The target was the core-binding domain of the tyrosine recombinase XerC from Nitrobacter winogradskyi. Its site was largely helical, combining nonpolar residues such as Ile3, Val8, Leu11, Leu36 and Met37 with the charged Arg15, Glu26 and Arg33, beside a loop running from Ser44 to Val47. All structures and binding outcomes here were computed predictions, and none was measured.

Target sequence: SDIGQQIVRWLTHLRAERRLSPKTLEAYARDVRQCLMFLGQHWSEQVTLEGFVALEPADIRSFMAARRADDIGGRSLMRSLAGLRSFARFLE

The binder was a nanobody, numbered sequentially along its chain, and its starting sequence was the first lead: QVQLVESGGGLVQPGGSLRLSCAASGSISGILDMGWYRQAPGEQRESVASMFQDGGTIYADSVKGRFTISRDNAKNTVALQMNSLKPEDTAVYYCHAFLSSSGLFRDYWGQGTQVTVSS

In silico complex, binder last:
Amino acid sequence: SDIGQQIVRWLTHLRAERRLSPKTLEAYARDVRQCLMFLGQHWSEQVTLEGFVALEPADIRSFMAARRADDIGGRSLMRSLAGLRSFARFLE
Amino acid sequence: QVQLVESGGGLVQPGGSLRLSCAASGSISGILDMGWYRQAPGEQRESVASMFQDGGTIYADSVKGRFTISRDNAKNTVALQMNSLKPEDTAVYYCHAFLSSSGLFRDYWGQGTQVTVSS
């Protein structure tokens, strides 16, 4: 899909910069993957690039609440936001 | 409806080599990345190596220089060549795939294959 191709381009871009450790890159990829899987369930419909760019604070809060329910610690929650922000910035 | 089938695990002496293979079958159009994770007893599952659709790779620091991920697009397979194996590489190795189909995203995991490095 459109957004799936952007994920690949984003991670390739981050890898090429060589500023992030492999562990951080894997974590960013995992967090964005989990967000996309959550949004498909949350919206009960396709996750499009247009839909992702139009995310509202309520959507972000719902994702974070789901991560918290999965016993994700505070540091992991902050990392999830960093990964999402990095991806969102790339899409601008 | 994607199945991932691992093969190639086993028992090997320290310093030895093994080659793992993972074949994806089913509704496999839309795979965005494939890779390998491992889990030792009492440990959390950790990423070992990943290969993205454009050929880019990421390796864990602990395996960099010793393991090589490769793929065969015609057969939708990825392989992990593991050289200079150490006892700390002992784990169950899992194949993983992430894919998109019609704007919906899914993870898939294999059943795992045991790798044991012991004298």
């Amino acid at each position: 899909s459109d957004i799936g191709q952007q994920i690949v381009r984003w991670l390739t871009h981050l890898r090429a910069e060589r500023r992030l450790s492999p562990k951080t890159l894997e974590a960013y990829a995992r967090d964005v993957r989990q967000c996309l899987m959550f949004l498909g369930q949350h919206w009960s419909e396709q996750v499009t690039l247009e839909g992702f760019v139009a995310l509202e604070p309520a959507d972000i809060r719902s994702f974070m609440a789901a991560r918290r329910a999965d016993d994700i610690g505070g540091r992991s929650l902050m990392r999830s936001l960093a990964g999402l922000r990095s991806f969102a910035r790339f899409l601008e | 409806q994607v199945q991932l089938v691992e093969s190639g695990g086993g028992l090997v002496q320290p310093g030895g080599s093994l080659r793992l293979s993972c074949a994806a079958s089913g509704s496999i159009s839309g795979i965005l990345d494939m890779g390998w994770y491992r889990q030792a007893p009492g440990e959390q599952r950790e990423s070992v190596a990943s290969m993205f659709q454009d050929g880019g790779t990421i390796y864990a620091d602990s395996v960099k220089g010793r393991f090589t991920i490769s793929r065969d697009n015609a057969k939708n397979t990825v392989a992990l060549q593991m050289n200079s194996l150490k006892p700390e590489d002992t784990a169950v190795y899992y194949c993983h795939a992430f894919l998109s189909s019609s704007g919906l995203f899914r993870d898939y995991w294999g059943q795992g294959t045991q790798v044991t490095v012991s004298s």

In the starting model, the nanobody's CDR2 lay against target Val8, Leu11 and Pro22, while CDR3 reached Ile3, Leu36, Met37 and the loop. Binder Asp33 formed a salt bridge with target Arg33, and framework Tyr37 hydrogen-bonded to target Glu26. Every edit was made to the nanobody.

## Candidate 1

With aspartate 54 changed to tyrosine and phenylalanine 105 to glutamine, the predicted complex appeared far less stable than the current lead's. In CDR2, Asp54 had touched target Val8 and hydrogen-bonded to Thr12; in CDR3, Phe105 had rested on target Ile3, Gly4 and Leu36. Polar glutamine seemed ill suited to that greasy patch, but no reliable pose emerged, and neither edit could be singled out.

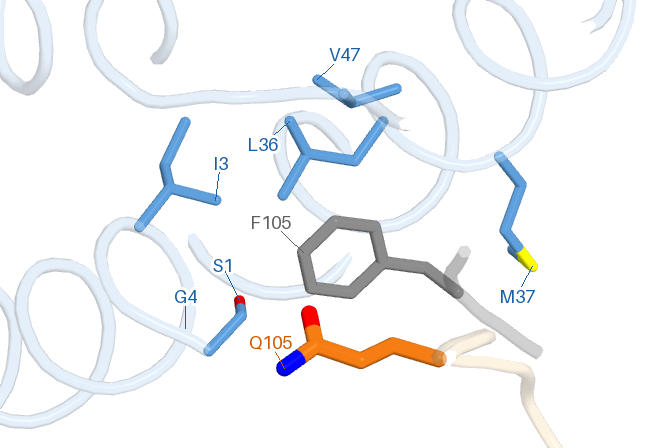
Phenylalanine 105 to glutamine, overlaid on the earlier pose, with the old side chain gray, the new one orange and target residues, including Ile3 and Leu36, blue. These views use one predicted model apiece and draw its polar contacts as dashes; some don't hold up in repeat predictions, and the text doesn't count them.

## Candidate 2

Histidine 96 to glycine with phenylalanine 105 to tryptophan, both in CDR3, was a large predicted regression from the current lead. His96 had only grazed target Arg33. The model could not place the binder with confidence; tryptophan may have crowded the patch around target Leu36, or glycine may have loosened the loop's base.

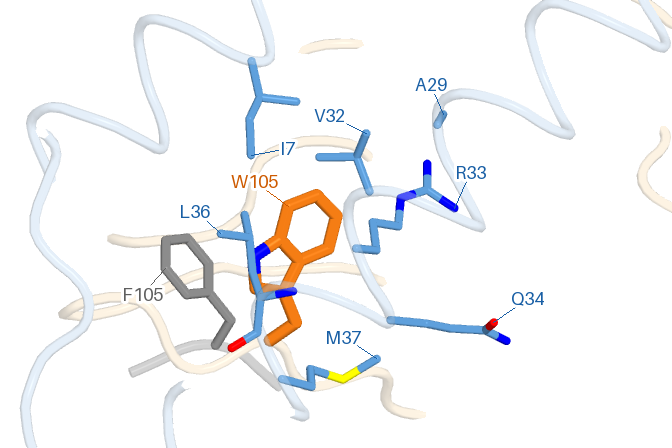
Phenylalanine 105 to tryptophan, overlaid on the earlier pose, with target Ile7, Arg33, Leu36 and Met37.

## Candidate 3

After aspartate 107 to glutamate, the binder showed a predicted gain in affinity. This CDR3 residue lay against target Met37 before and after, while binder Gln53 lost contact with target Val8. Glutamate carries the same charge further out, which may have helped, though the contacts did not explain the gain. This candidate became the current lead.

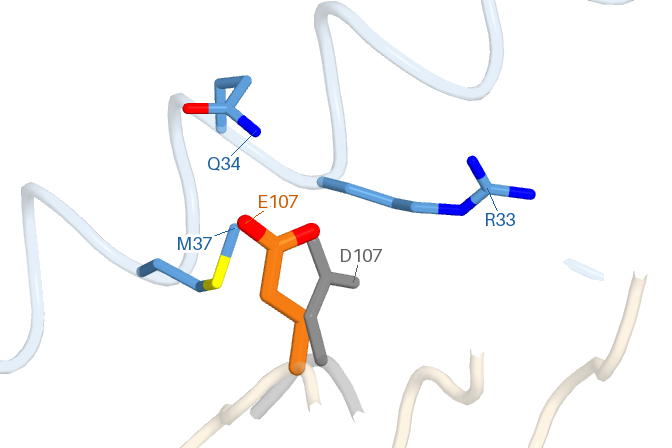
Aspartate 107 to glutamate, with target Arg33, Gln34 and Met37.

## Candidate 4

The variant combining phenylalanine 52 to tyrosine and leucine 104 to phenylalanine was predicted to bind better than the current lead. In CDR2, Tyr52 kept an aromatic ring on target Leu11. In CDR3, Leu104 had merely brushed target Gly40, Glu45 and Gln46, whereas Phe104 settled against the latter two, plausibly because a broad ring covered more of the loop. The edits shared the credit, and both were carried forward.

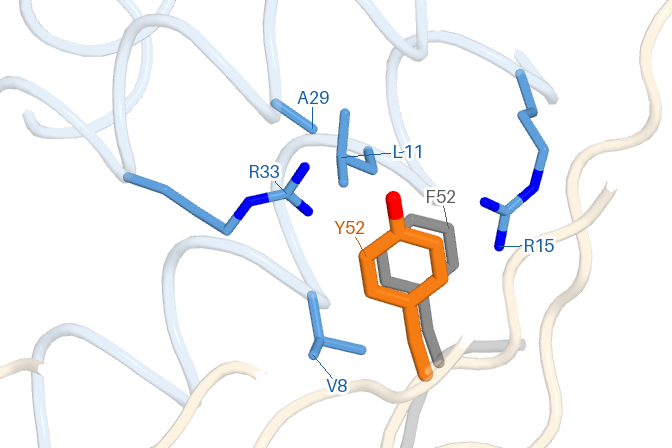
Phenylalanine 52 to tyrosine, with target Val8, Leu11 and Arg15.

## Candidate 5

For aspartate 54 to asparagine, the computed binding outlook was negative. The binder adopted a different pose, in which Asn54 had left target Val8 and Thr12 and only skimmed Gln34. Since the two side chains are nearly the same shape, the charge or hydrogen-bonding pattern of aspartate probably helped to hold this lead in place.

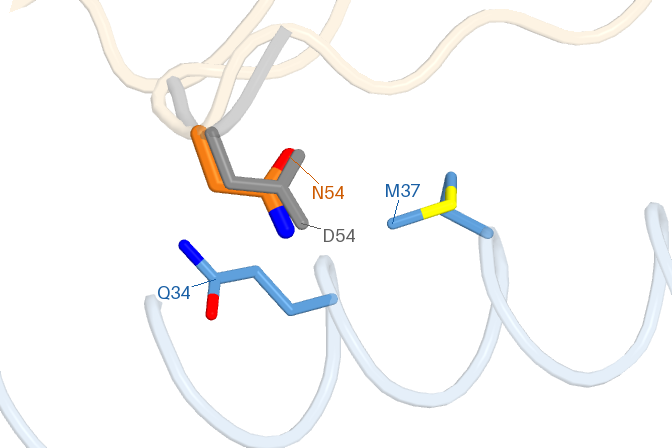
Aspartate 54 to asparagine, with the old binder overlaid on the new pose beside target Gln34 and Met37.

## Candidate 6

Incorporating serine 50 to arginine and serine 102 to asparagine left predicted affinity about the same. In CDR2, Ser50 had scarcely reached target Glu26, and Arg50 brought a positive charge close to the like charge of target Arg33. CDR3 position 102 kept its hydrogen bond to target Gln46, a backbone interaction that could survive a change of side chain. Neither edit was retained.

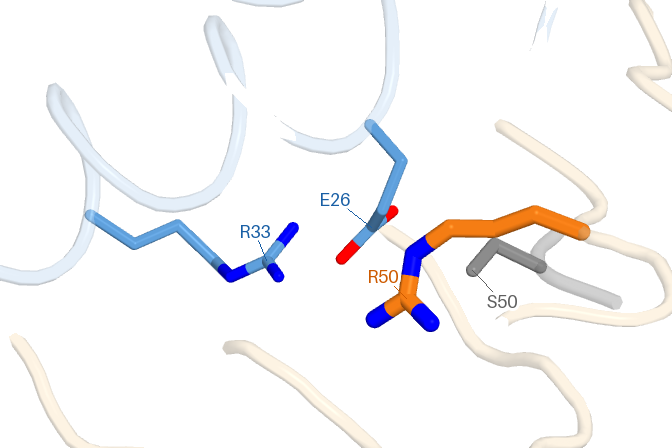
Serine 50 to arginine, with target Glu26 and Arg33.

## Candidate 7

Carrying tyrosine 52 to isoleucine and aspartate 54 to alanine, the modelled complex appeared much less stable than the current lead's. Ile52 still met target Leu11, though without a flat ring. Ala54 could not hydrogen-bond to target Thr12 and hardly reached Val8. Either loss could have contributed.

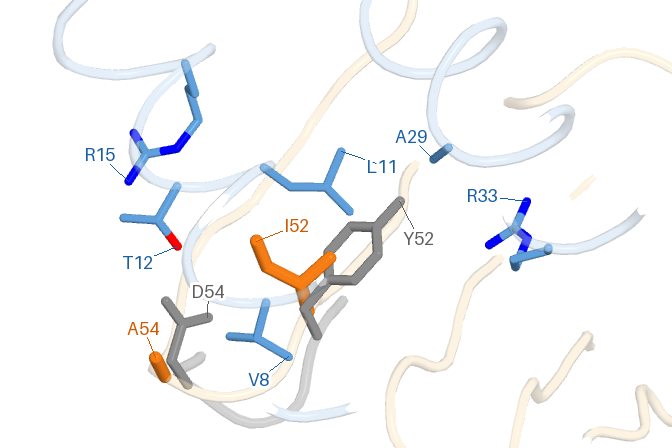
Tyrosine 52 to isoleucine and aspartate 54 to alanine, with target Val8, Leu11 and Thr12.

## Candidate 8

Threonine 57 to proline with phenylalanine 105 to methionine marked a steep predicted regression, with no dependable pose. CDR2's Thr57 had lightly touched target Arg15, and Phe105 in this lead sat among target Ile3, Leu36 and Val47. Methionine is nonpolar but lacks the rigid ring, while proline constrains the backbone, so either might have been responsible.

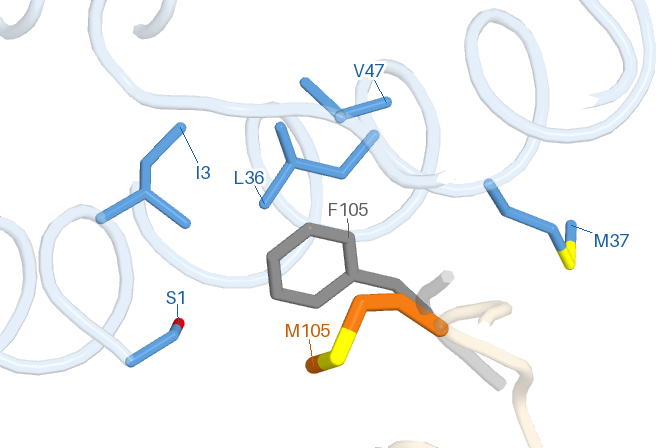
Phenylalanine 105 to methionine, with target Ile3, Leu36 and Val47.

## Candidate 9

After aspartate 54 to tyrosine and phenylalanine 105 to arginine, the model predicted a large loss in affinity and settled on no trustworthy arrangement. The edits removed the aspartate that bonded to target Thr12 and offered a charge to nonpolar Ile3, Leu36 and Val47. Burying arginine there would presumably have been costly.

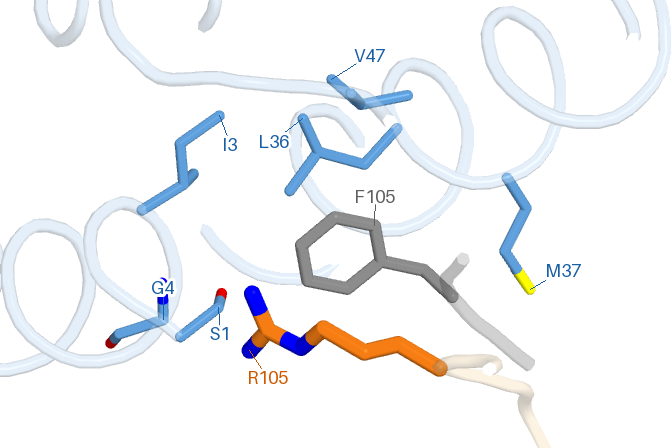
Phenylalanine 105 to arginine, overlaid on the earlier pose, with target Ile3, Leu36 and Val47.

## Candidate 10

The phenylalanine 104 to asparagine variant was predicted to bind far worse than the current lead. The ring had lain along target Glu45 and Gln46; the small amide ended up, in a different pose, faintly touching Arg15. This lone edit suggested that nonpolar bulk at 104 helped to anchor CDR3, even against polar residues, whose carbon stems also offer packing surface.

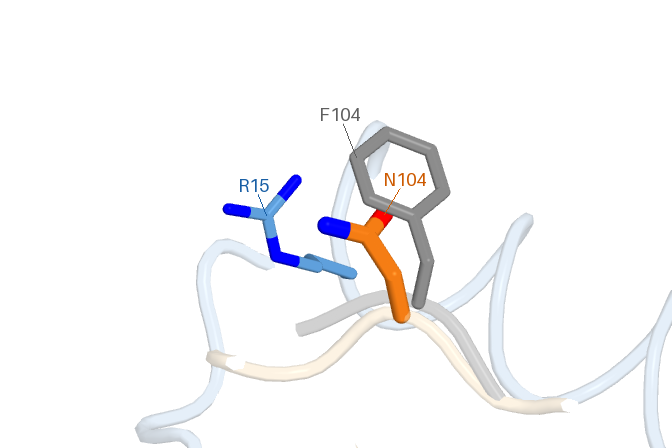
Phenylalanine 104 to asparagine, with the old binder overlaid on the new pose near target Arg15.

## Candidate 11

For isoleucine 58 to leucine with phenylalanine 98 to lysine, the predicted outlook was strongly negative, and the binder's placement was uncertain. CDR2's Ile58 had fitted against target Pro22 and Leu25, and CDR3's Phe98 against target Arg33 and Met37. Lysine beside Arg33 risked repulsion, although the altered branching at 58 could also have mattered.

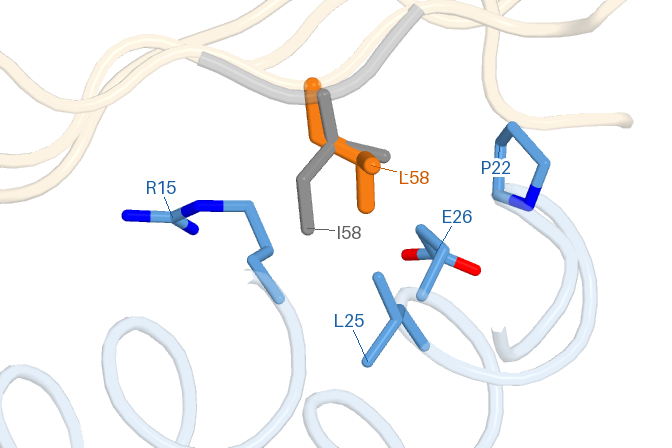
Isoleucine 58 to leucine, overlaid on the earlier pose, with target Pro22 and Leu25.

## Candidate 12

Incorporating tyrosine 59 to arginine and phenylalanine 98 to tyrosine sharply reduced predicted affinity and left no credible pose. Tyr59, in CDR2, had made only glancing contact with target Pro22. At 98, an added hydroxyl may have been hard to accommodate near target Arg33 and Met37, but its effect could not be separated from that of the new arginine.

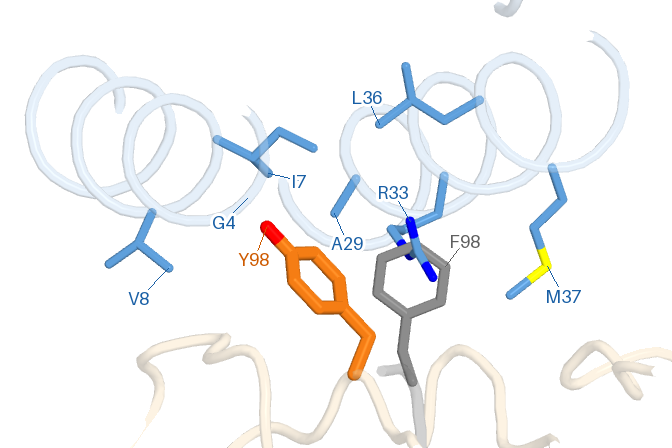
Phenylalanine 98 to tyrosine, with target Arg33, Leu36 and Met37.

## Candidate 13

With leucine 32 changed to lysine and tyrosine 59 to phenylalanine, the computed complex appeared far less stable than the current lead's, and its geometry was unresolved. CDR1's Leu32 had covered target Gly4, where the absence of a side chain exposes the helix and offers lysine no countercharge. Position 59, at the fringe by target Pro22, lost only a hydroxyl, making lysine the likelier but unproven cause.

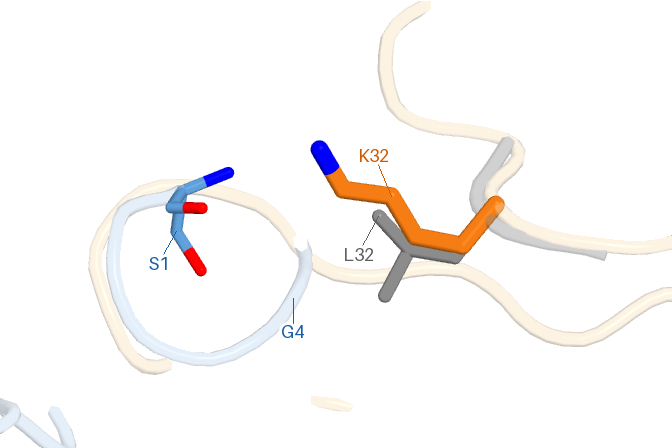
Leucine 32 to lysine, overlaid on the earlier pose, with target Ser1 and Gly4.

## Candidate 14

Leucine 32 to isoleucine brought essentially no predicted change from the current lead. Ile32 still covered target Gly4, suggesting that either aliphatic shape would serve. Binder Tyr52 and Gln53 gained contact with target Val8, while binder Ile58 slipped off target Leu25. The edit was not kept.

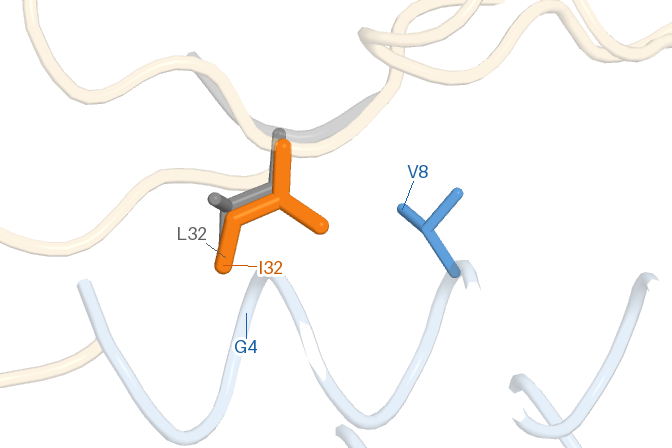
Leucine 32 to isoleucine, with target Gly4 and Val8.

## Candidate 15

After leucine 32 to tyrosine and phenylalanine 105 to tryptophan, the expected affinity fell far below that of the current lead. Both edits enlarged side chains already in contact, one with target Gly4 and the other with Ile3, Leu36 and Val47. Crowding was a reasonable inference, but no firm pose was available to confirm it.

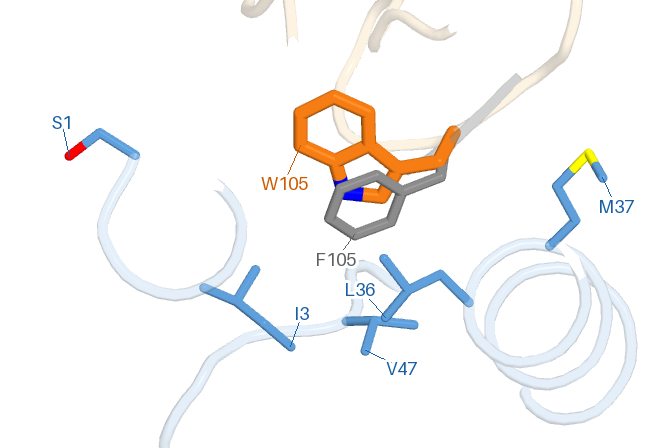
Phenylalanine 105 to tryptophan, with target Ile3, Leu36 and Val47.

## Candidate 16

The tyrosine 52 to glycine variant was predicted to bind much worse, and could not be positioned reliably. Glycine removed the ring that had covered target Leu11 and made CDR2 more flexible. As the only edit, it indicated that this position needed a substantial side chain.

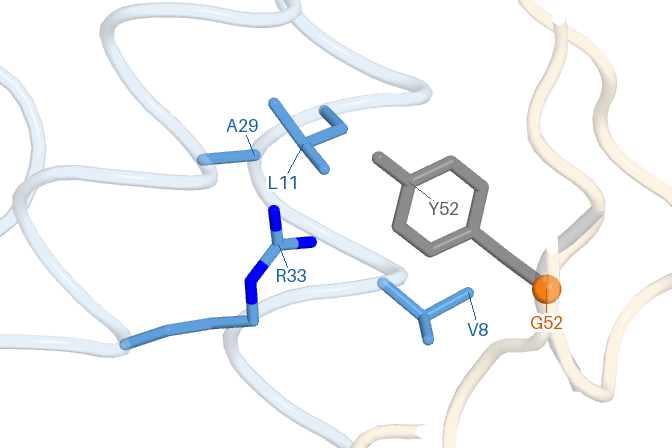
Tyrosine 52 to glycine, overlaid on the earlier pose, with target Val8 and Leu11.

## Candidate 17

For aspartate 54 to arginine with phenylalanine 104 to threonine, the modelled outlook was strongly negative. The pose changed: Arg54 found no lasting partner in place of target Val8 and Thr12, and Thr104 left target Glu45 and Gln46 to graze Arg15. This echoed the separate asparagine edits at both positions, again removing a negative charge and a nonpolar ring.

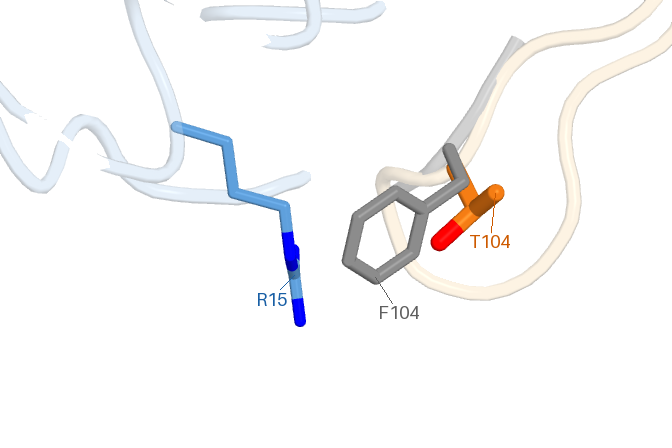
Phenylalanine 104 to threonine, with the old binder overlaid on the new pose near target Arg15.

## Candidate 18

Incorporating glycine 56 to leucine and serine 100 to threonine greatly boosted predicted affinity. In CDR2, Gly56 had barely met target Arg15, whereas Leu56 lay against Val8 and Leu11. In CDR3, Ser100 had brushed target Ser1, and Thr100 made no persistent contact. Elsewhere, binder Tyr52 reached target Ile7, binder Gln53 reached target Gly4, and binder Thr57 gained a backbone hydrogen bond to target Arg15.

Binder Asp54 gave up target Val8 and Thr12, and binder Ser102 lost its bond to target Gln46. Burial of nonpolar helix surface by leucine probably outweighed these losses, though that edit was never tested alone. Both edits were carried forward.

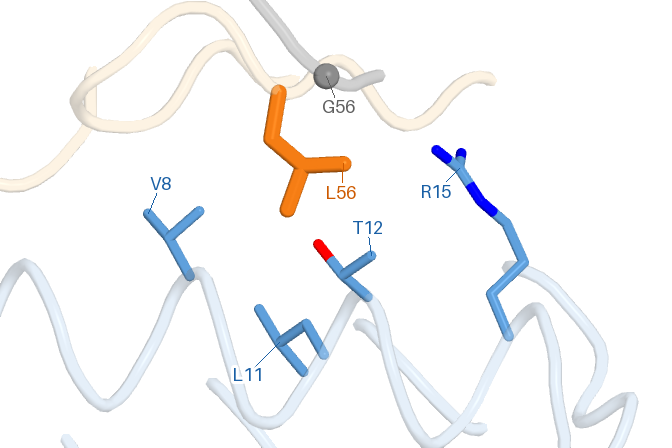
Glycine 56 to leucine, with target Val8, Leu11, Thr12 and Arg15.

## The final design

Candidate 18 was the best overall, with a confidently modelled interface and predicted binding far better than at the start. It carried Tyr52, Leu56, Thr100, Phe104 and Glu107, the last now hydrogen-bonded to target Gln34.

Final sequence: QVQLVESGGGLVQPGGSLRLSCAASGSISGILDMGWYRQAPGEQRESVASMYQDGLTIYADSVKGRFTISRDNAKNTVALQMNSLKPEDTAVYYCHAFLTSSGFFREYWGQGTQVTVSS

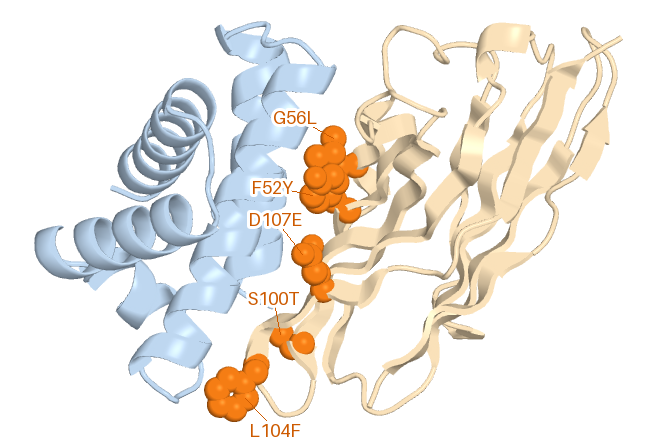
The whole final complex, with the target pale blue, the binder pale orange and side chains that differ from the start as orange spheres.

## What the target wanted

The predictions favored nonpolar cover for the target's first helix: an aromatic ring at binder position 52 over Ile7 and Leu11, leucine at 56 over Val8 and Leu11, and leucine or isoleucine at 32 over Gly4. In CDR3 they favored phenylalanine at 104 against the target loop, at 105 among Ile3, Leu36 and Val47, and at 98 against Arg33, Leu36 and Met37, although 98 and 105 were only changed alongside other edits.

Around these, the favored design kept binder Ile58 on target Pro22 and Leu25, binder Asp33 and Tyr37 paired with target Arg33 and Glu26, and the longer acid at 107. Aspartate remained the safest choice at 54, even though its contacts had gone by the end. The predictions argued against stripping the side chain from 52, placing small polar residues at 104 and, less directly, introducing positive charge or extra bulk where nonpolar side chains already fitted.